The binder covered a surface of the target, an archaeal HIT domain-containing protein, where a helical segment lies beside an exposed β-strand. All structures and outcomes described here are predictions from modelling and have not been checked by experiment.

Target sequence: MESQTCIFCKIGKKEIPSKVIYEDSAHIAFLDIRPYTKGHTLVIPKKHYIQFLEIPKKEVSELFALAQEIGKKLKTSLKAELIFLSVMGEEVPHTHVHLIPYYGEMPFTMRHEPPDEDLDKILKEIKEYKEKK

Starting binder, a 91-residue minibinder: QEEEEERFREFLEEMLEENGLDNADYEVVFFEDEEKKRIYLVVKFSDGDDDDDDDDEMVIQVQVPGDVDVEDLIEYFAYIAVAILKNLKKQ

Predicted starting complex, target first:
């Protein structure tokens, strides 16, 4: 029973605070606190799946469709050149899709640890963006 | 490996055609290091909106343990690609 100790399950249940970009009954998306780039976001199912290959294909399709929608919002609101969708599965045994904005510097070699205030500013930038026309 | 990339392309083309997405622009790259399998799918998205500045380009990377059956990974990647492209078409 790993869901009782899983930090991402706790975030999905709101038992641990996070900088939430999107939430519904099945998914939650929030800022990574150790980002590779500005706006690095995690999109997770609330159900506890360790590897994405454990997820039924319909549910994996829903997860990635949502990740694409959020990625588009990140790209426009943060003025990124593109978004990387990445599943790596190594640090937390709970399926999570990384949305990593690219601003012209590759490869992603180092995580950062921005202060909480900077994460709040980024979250505000994403959520308050108004689409032109 | 070229053989695996061709099987993925064939499977993906079939799924795209079945979903009315047979004009998608994409590139697939398989890469394997000593411990893991990595598949990179570069998908260039033209959402067909009036605004060319909103053209999407996404790189999808999936990393799995080296003992994962490549056919299972190919199938999941195709479902992921279809889901993304289908959702973009609806927008």
């Amino acid at each position: 029973m790993e869901s009782q100790t899983c930090i991402f399950c706790k975030i999905g249940k709101k038992e641990i605070p996070s900088k939430v970009i999107y939430e519904d009954s099945a998914h939650i998306a929030f800022l990574d606190i150790r980002p590779y780039t500005k706006g690095h976001t995690l999109v997770i199912p609330k159900k506890h799946y360790i590897q994405f290959l454990e997820i039924p294909k319909k549910e994996v399709s829903e997860l990635f469709a949502l990740a694409q929608e959020i990625g588009k919002k990140l790209k426009t609101s943060l003025k990124a050149e593109l978004i990387f969708l990445s599943v790596m599965g190594e640090e937390v045994p709970h399926t999570h899709v990384h949305l990593i904005p690219y601003y012209g510097e590759m490869p992603f070699t180092m995580r950062h640890e921005p202060p909480d205030e900077d994460l709040d500013k980024i979250l505000k930038e994403i959520k308050e963006y108004k689409e032109k026309k | 490996q070229e053989e695996e990339e061709e099987r993925f392309r064939e499977f993906l083309e079939e799924m795209l055609e079945e979903n009315g997405l047979d004009n998608a622009d994409y590139e697939v790259v398989f890469f394997e290091d000593e411990e893991k399998k990595r598949i990179y799918l570069v998908v260039k998205f033209s959402d067909g909106d009036d605004d060319d500045d909103d053209d999407d380009e996404m790189v999808i990377q999936v990393q799995v343990p080296g003992d994962v059956d490549v056919e299972d990974l190919i199938e999941y990647f195709a479902y992921i690609a279809v889901a993304i492209l289908k959702n973009l078409k609806k927008q």

In the starting model, the binder's third strand paired with the target strand at L85 and V87. Its second helix lay across target F52, L53, V60 and F64 and reached the more polar K57, S61, Q68 and E69. Each candidate was compared with the parent sequence, meaning the best design up to that point.

## Candidate 1: L88M

L88M was predicted to improve binding. Near the end of the binder's second helix, methionine packed against target Q68, as leucine had. Backbone hydrogen bonding also appeared between binder V59 and target I83, and the backbone of target M88 gained a hydrogen bond with binder Q63. The more flexible side chain may have let the binder settle more closely. This candidate became the parent sequence.

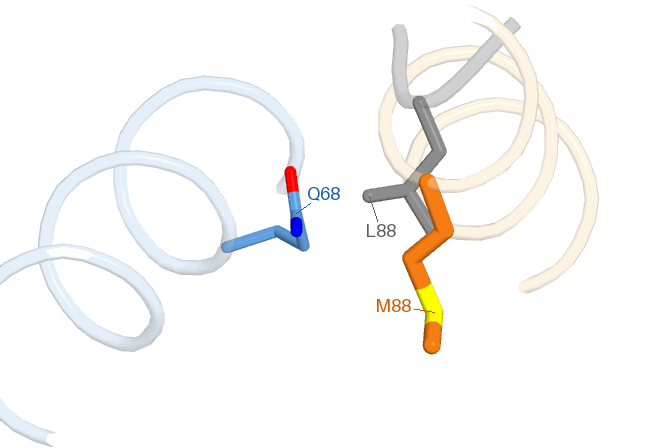
L88M beside target Q68, with the old side chain in gray, the new one in orange and the target's residues in blue. Here and below, any dashes link polar atoms that lie close in one sampled model; the discussion ignores those that don't recur across predictions.

## Candidate 2: Y79E

Predicted binding was reduced by Y79E. Glutamate at this helix position still lay against target K57 but formed no salt bridge, and binder Q63 lost its hydrogen bond to the backbone of target M88. The tyrosine ring probably offered a better surface for the lysine's hydrocarbon chain.

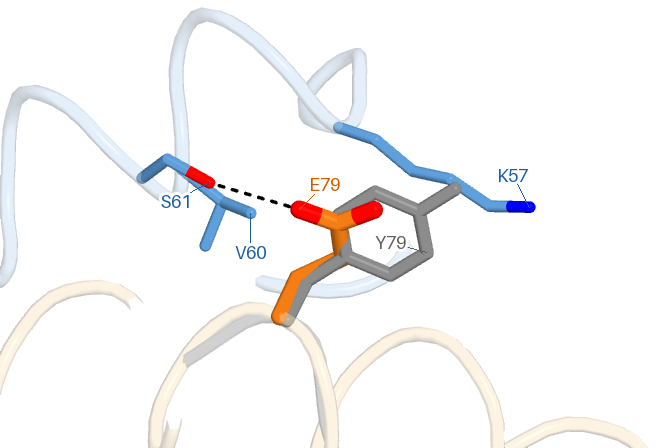
Y79E with target K57, V60 and S61.

## Candidate 3: D55N/E75N/I80V

D55N/E75N/I80V was computed to be unfavorable. The binder's loop residue N55 gained a backbone hydrogen bond to target K75. In the helix, however, N75 gave up the salt bridge to target K57, and V80 touched only target F64, where isoleucine had also reached F52 and V60. Either loss could have contributed.

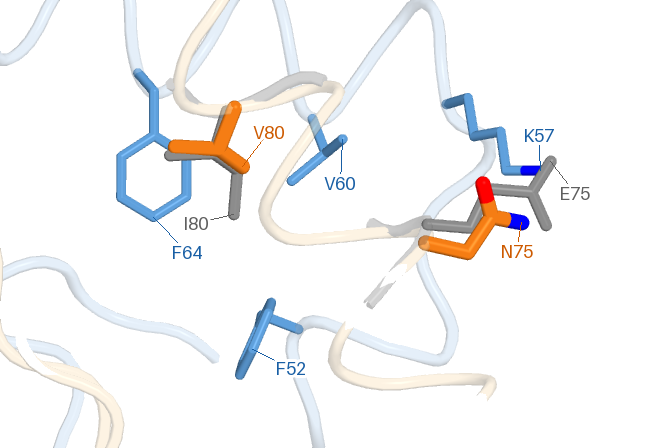
I80V and E75N with target F52, K57, V60 and F64.

## Candidate 4: I84V

I84V left predicted binding essentially unchanged, and the parent sequence was retained. The smaller helix residue still packed against target F64 and Q68, suggesting that the extra carbon of isoleucine mattered little. Binder V64 lost contact with target F52, while a hydrogen bond from binder Y76 moved from the backbone of target L53 to that of F52.

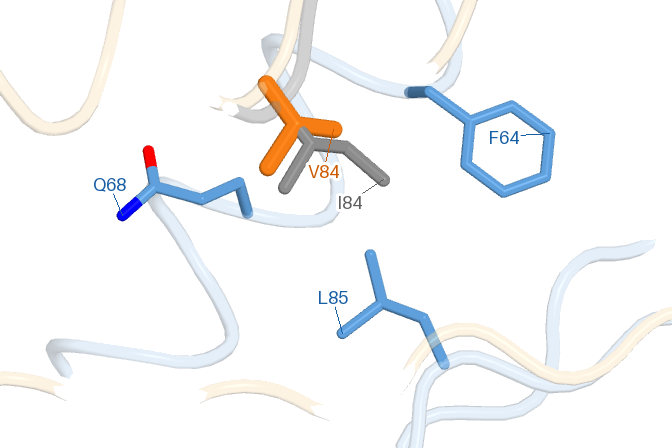
I84V with target F64, Q68 and L85.

## Candidate 5: A83M

A83M was predicted to impair binding severely. Alanine in the binder helix had rested against target S61, whereas the methionine variant could not be placed reliably on the target. The helices probably approach too closely here to admit a long side chain.

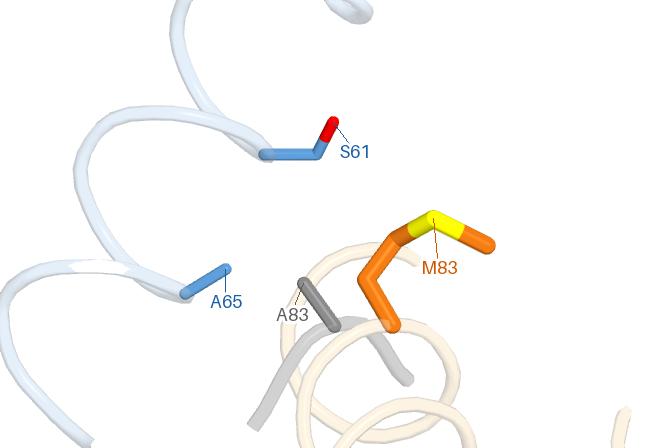
A83M with target S61 and A65.

## Candidate 6: Q63Y

With Q63Y, predicted binding was reduced. Tyrosine preserved the strand's backbone pairing with target V87 and its packing against target M88, but lacked the hydrogen bonds that glutamine made to the M88 backbone and E90. Binder Q61 also lost its hydrogen bond to target S86, and binder V64 its contact with target F52. The ring seemed a poorer fit for this polar edge.

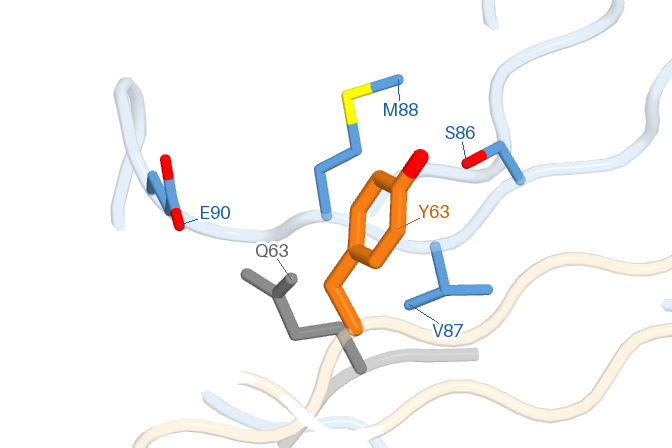
Q63Y with target S86, V87, M88 and E90.

## Candidate 7: V64F/A83V/N87A

V64F/A83V/N87A was computed to be strongly unfavorable. Binder F64 kept the strand's contact with target F52, and V83 touched target F64 and A65 in addition to S61. Binder A87 lay against target Q68, without asparagine's hydrogen bonds to A65 and E69. Packing at target L53 and L85 also diminished. Crowding at position 83 would agree with A83M, but no substitution was isolated.

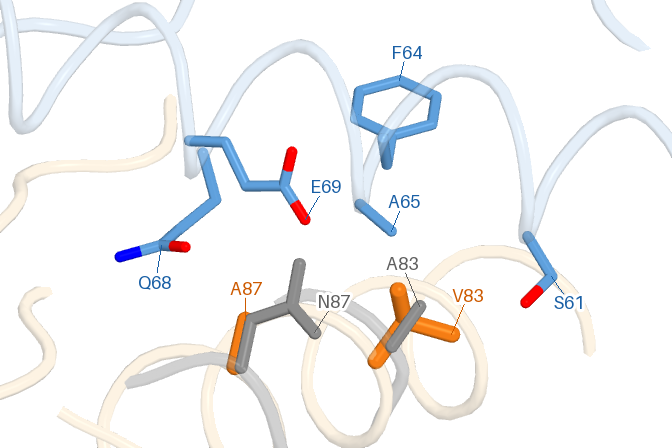
N87A and A83V with target S61, F64, A65, Q68 and E69.

## Candidate 8: Y76F

Y76F was predicted to impair binding. The ring on the binder helix still packed against target F52, L53 and V60, but contact with K57 and hydrogen bonds to the backbone of L53 and I55 disappeared. New packing of binder L73 on target L53 did not compensate. The hydroxyl likely anchored the ring to the target backbone.

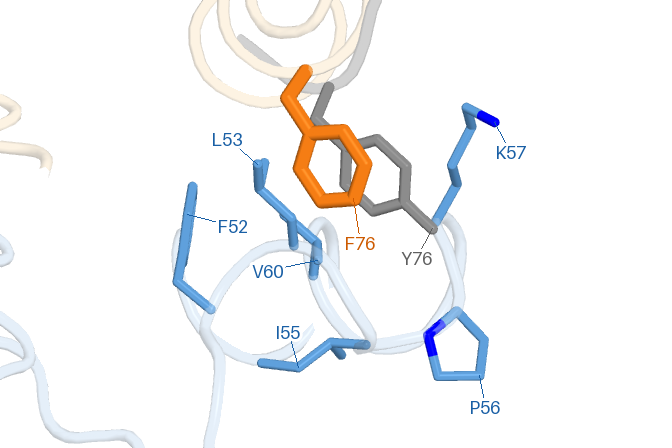
Y76F with target F52, L53, I55, P56, K57 and V60.

## Candidate 9: I60V

Predicted binding was about the same with I60V, which was not adopted. Valine, like isoleucine a β-branched residue suited to strands, maintained packing against target L85. Side-chain hydrogen bonds from binder Q61 and Q63 were lost without evident cost, so those bonds alone may not explain the Q63Y result.

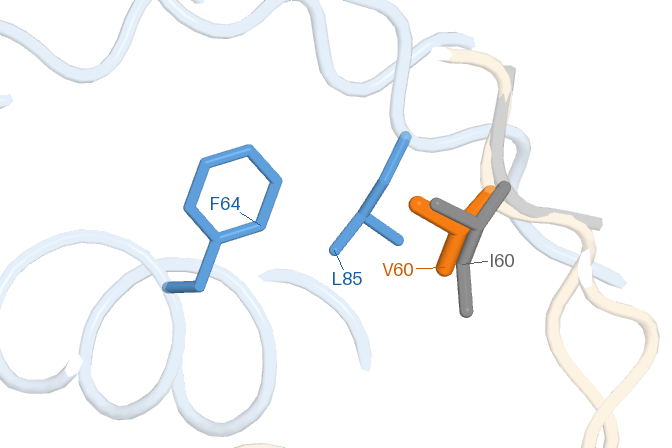
I60V with target F64 and L85.

## Candidate 10: D56M

D56M was computed to be unfavorable. Aspartate at the start of the binder's third strand had made no persistent target contact, while methionine packed against target K72 and K75. Removing a negative charge near these lysines may have cost more than the packing supplied, although the contacts did not establish this.

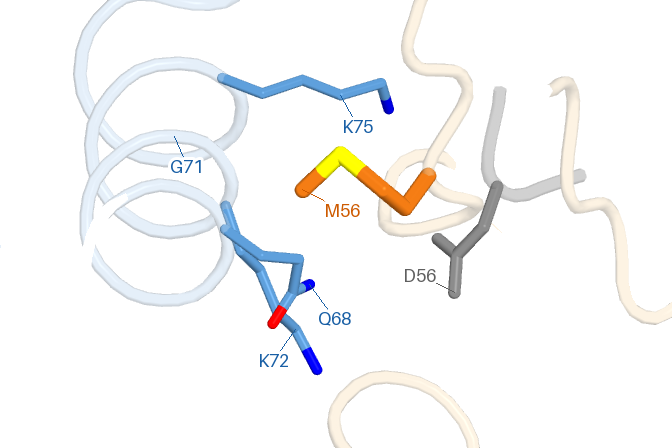
D56M with target Q68, G71, K72 and K75.

## Candidate 11: V59I

V59I had no appreciable effect on predicted binding and was not carried forward. Isoleucine kept the backbone pairing with target I83 and L85 and the packing against F84, and it also reached L82. Either β-branched side chain appeared adequate on this hydrophobic stretch of the target strand.

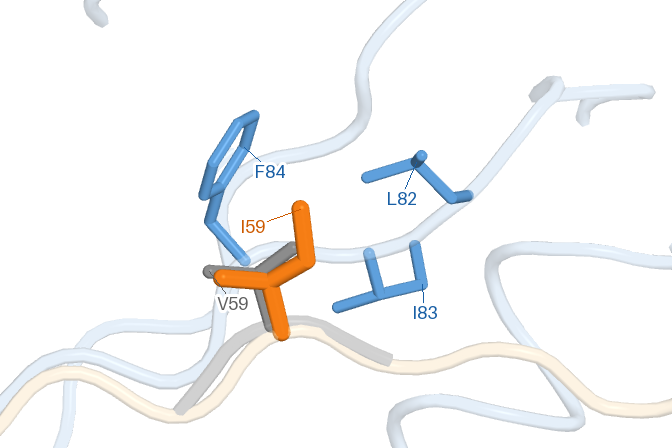
V59I with target L82, I83 and F84.

## Candidate 12: E57L/E75P/N87Q

For E57L/E75P/N87Q, predicted binding was reduced. Binder L57 packed against target L82, which glutamate had only grazed. Binder Q87 lay against target A65 and Q68 without asparagine's hydrogen bonds. Binder P75 abandoned the salt bridge to target K57, and proline can also distort a helix, making it a plausible but unproven cause.

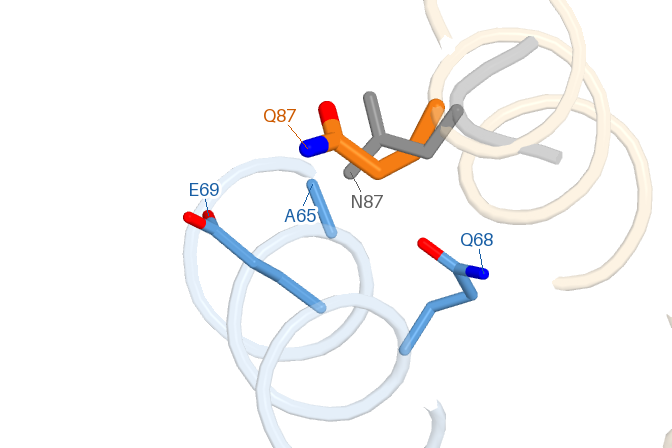
N87Q with target A65, Q68 and E69.

## Candidate 13: D56E/I80L/N87R

D56E/I80L/N87R was predicted to impair binding greatly. No dependable bound arrangement emerged, so the new contacts were unknown. In the parent sequence, I80 had fitted against target F52, V60 and F64, and N87 against A65 and E69. Differently branched leucine or long arginine may have disturbed this fit, while a role for D56E could not be excluded.

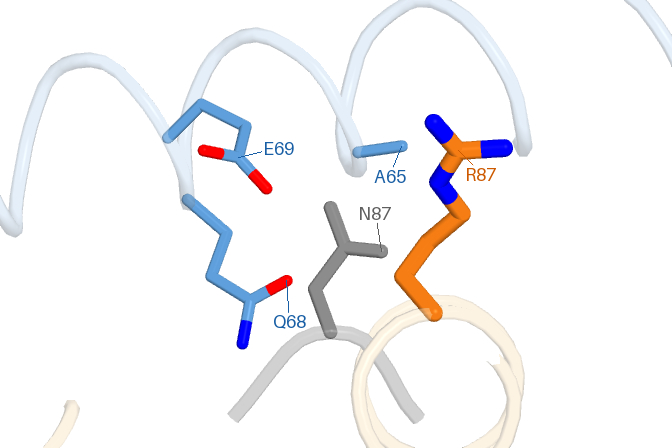
N87R with target A65, Q68 and E69.

## Candidate 14: V59N/I60K/M88F

Predicted binding was sharply reduced by V59N/I60K/M88F, and the binder's position became uncertain. Polar and charged side chains replaced the strand residues that had packed against target F84 and L85, while a rigid ring replaced the methionine beside target Q68. Loss of the strand's hydrophobic character was a reasonable explanation, though it was not tested separately.

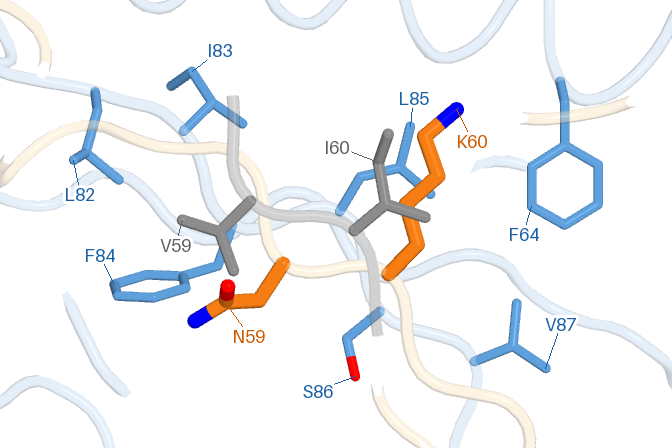
V59N and I60K, laid onto the parent sequence's pose, with target F64, L82, I83, F84, L85, S86 and V87.

## Candidate 15: I60M/V64F/M88V

I60M/V64F/M88V was computed to be highly unfavorable. Binder M60 reached target F64 as well as L85, binder F64 reached target L53 as well as F52, and binder V88 stayed against target Q68. Binder Q61 and Q63 lost hydrogen bonds to target S86 and E90, but so had they with I60V, leaving the large decline unexplained. V64F was shared with candidate 7, although never tried alone.

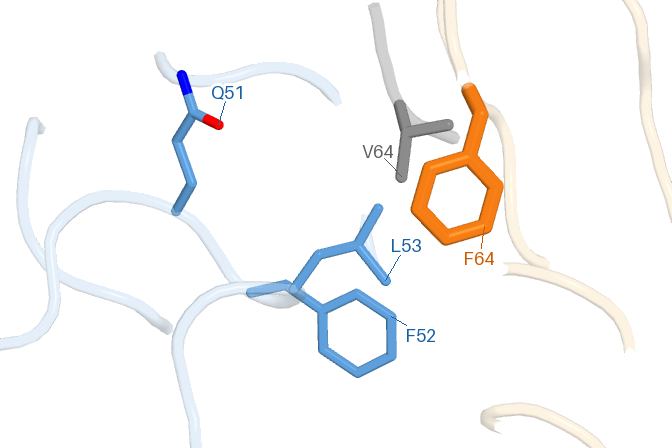
V64F with target Q51, F52 and L53.

## Candidate 16: Y79D

Y79D was predicted to impair binding. The short aspartate only brushed target K57 and S61, and packing was lost between binder I80 and target F52 and between binder V68 and target L53. Together with Y79E, this suggested that an acidic side chain could not replace the ring's surface, even beside a lysine.

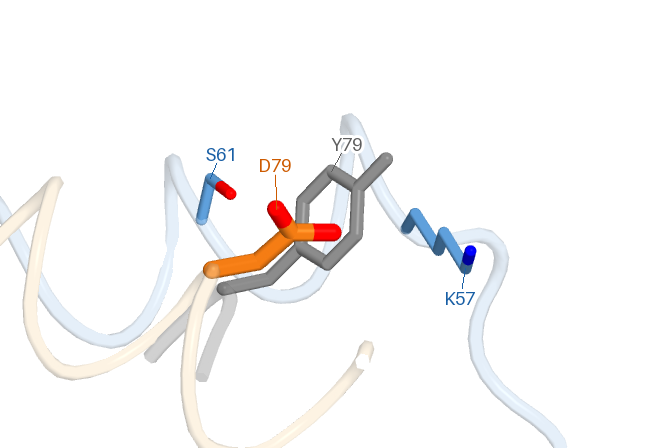
Y79D with target K57 and S61.

## Candidate 17: V68S/D72L/N87Q

With V68S/D72L/N87Q, predicted binding was improved. The binder's loop residue 68 withdrew from target L53, while L72 in the helix packed against it where aspartate had made little contact. Binder Q87 traded hydrogen bonds to target A65 and E69 for packing against A65 and Q68. Leucine in place of a charge beside L53 was a plausible source of the gain, particularly as N87Q also appeared in the unfavorable candidate 12, but it was not isolated. All three substitutions entered the parent sequence.

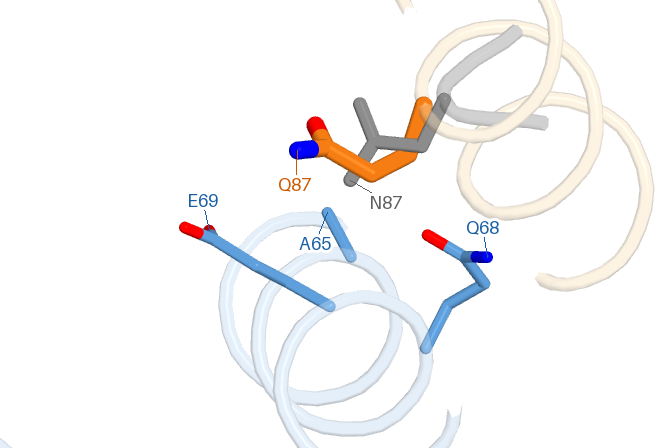
N87Q with target A65, Q68 and E69.

## Candidate 18: Q91Y

Q91Y was computed to be unfavorable. The binder's terminal glutamine had hydrogen-bonded to target Q68 and packed against K72, whereas tyrosine made only marginal contact with K72. A flexible amide seemed better suited to this polar rim.

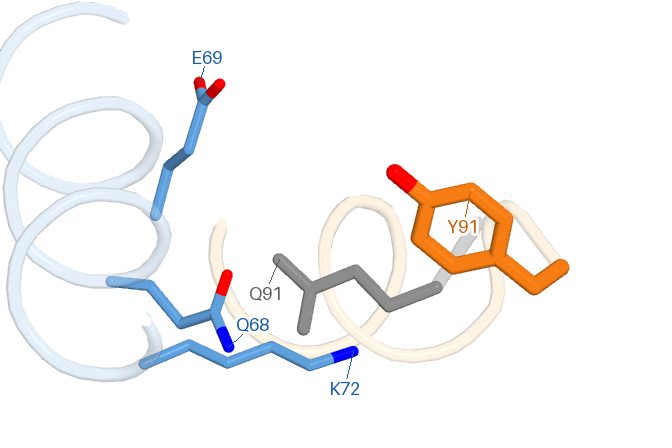
Q91Y with target Q68, E69 and K72.

## Candidate 19: F77V

F77V was predicted to improve binding and was kept. Neither side chain at this helix position made lasting contact with the target. Binder Q63 regained hydrogen bonds to target E90 and the M88 backbone, while binder V59 lost its pairing with target I83. Any benefit was presumably indirect, perhaps through repacking within the binder, and the contacts did not account for it.

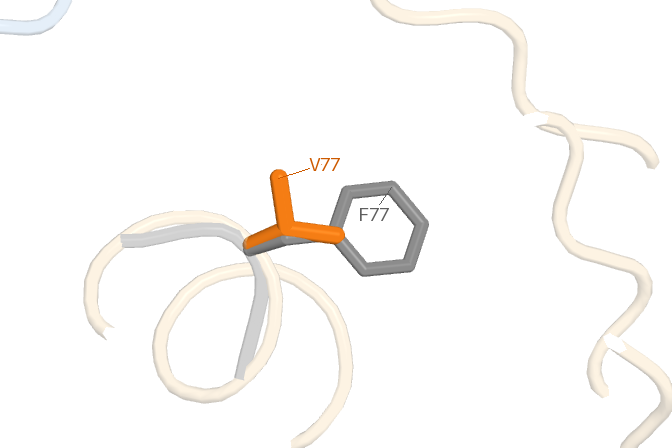
F77V, with no target residue close enough to be drawn.

## The resulting design

Candidate 19, carrying V68S/D72L/F77V/N87Q/L88M, was the best design overall. Its interface was modelled with confidence, and its predicted binding was much improved over the start.

Final binder sequence: QEEEEERFREFLEEMLEENGLDNADYEVVFFEDEEKKRIYLVVKFSDGDDDDDDDDEMVIQVQVPGDSDVELLIEYVAYIAVAILKQMKKQ

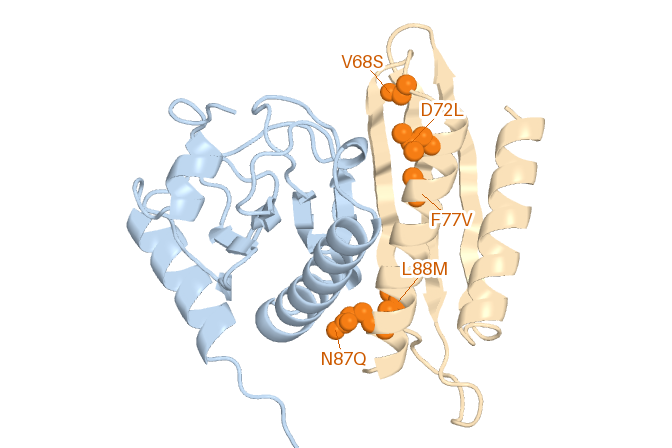
The final complex, with the target in pale blue, the binder in pale orange and side chains that differ from the start as orange spheres.

The predictions favored a binder strand paired with target L85 and V87, with valine or isoleucine at binder positions 59 and 60 and glutamine at 63. On the helix, they favored Y76, with its ring on target F52, L53 and V60 and its hydroxyl at the backbone, together with Y79 against target K57 and a small A83 opposite target S61. Binder position 84 accepted isoleucine or valine. Beside target Q68, methionine was preferred to leucine at 88, and glutamine to tyrosine at 91. Away from the interface, valine was preferred to phenylalanine at 77. Evidence for binder I80 on target F52 and F64, E75 paired with target K57, and L72 near target L53 came only from combined substitutions.

The predictions argued against a long side chain at binder position 83, acidic residues at 79, loss of the Y76 hydroxyl and methionine in place of D56. Less directly, they disfavored polar residues at 59 and 60, phenylalanine at 64 and proline at 75. Overall, they favored close-fitting hydrophobic side chains in the center and flexible polar ones at the rim, and additional contacts alone did not ensure better predicted binding.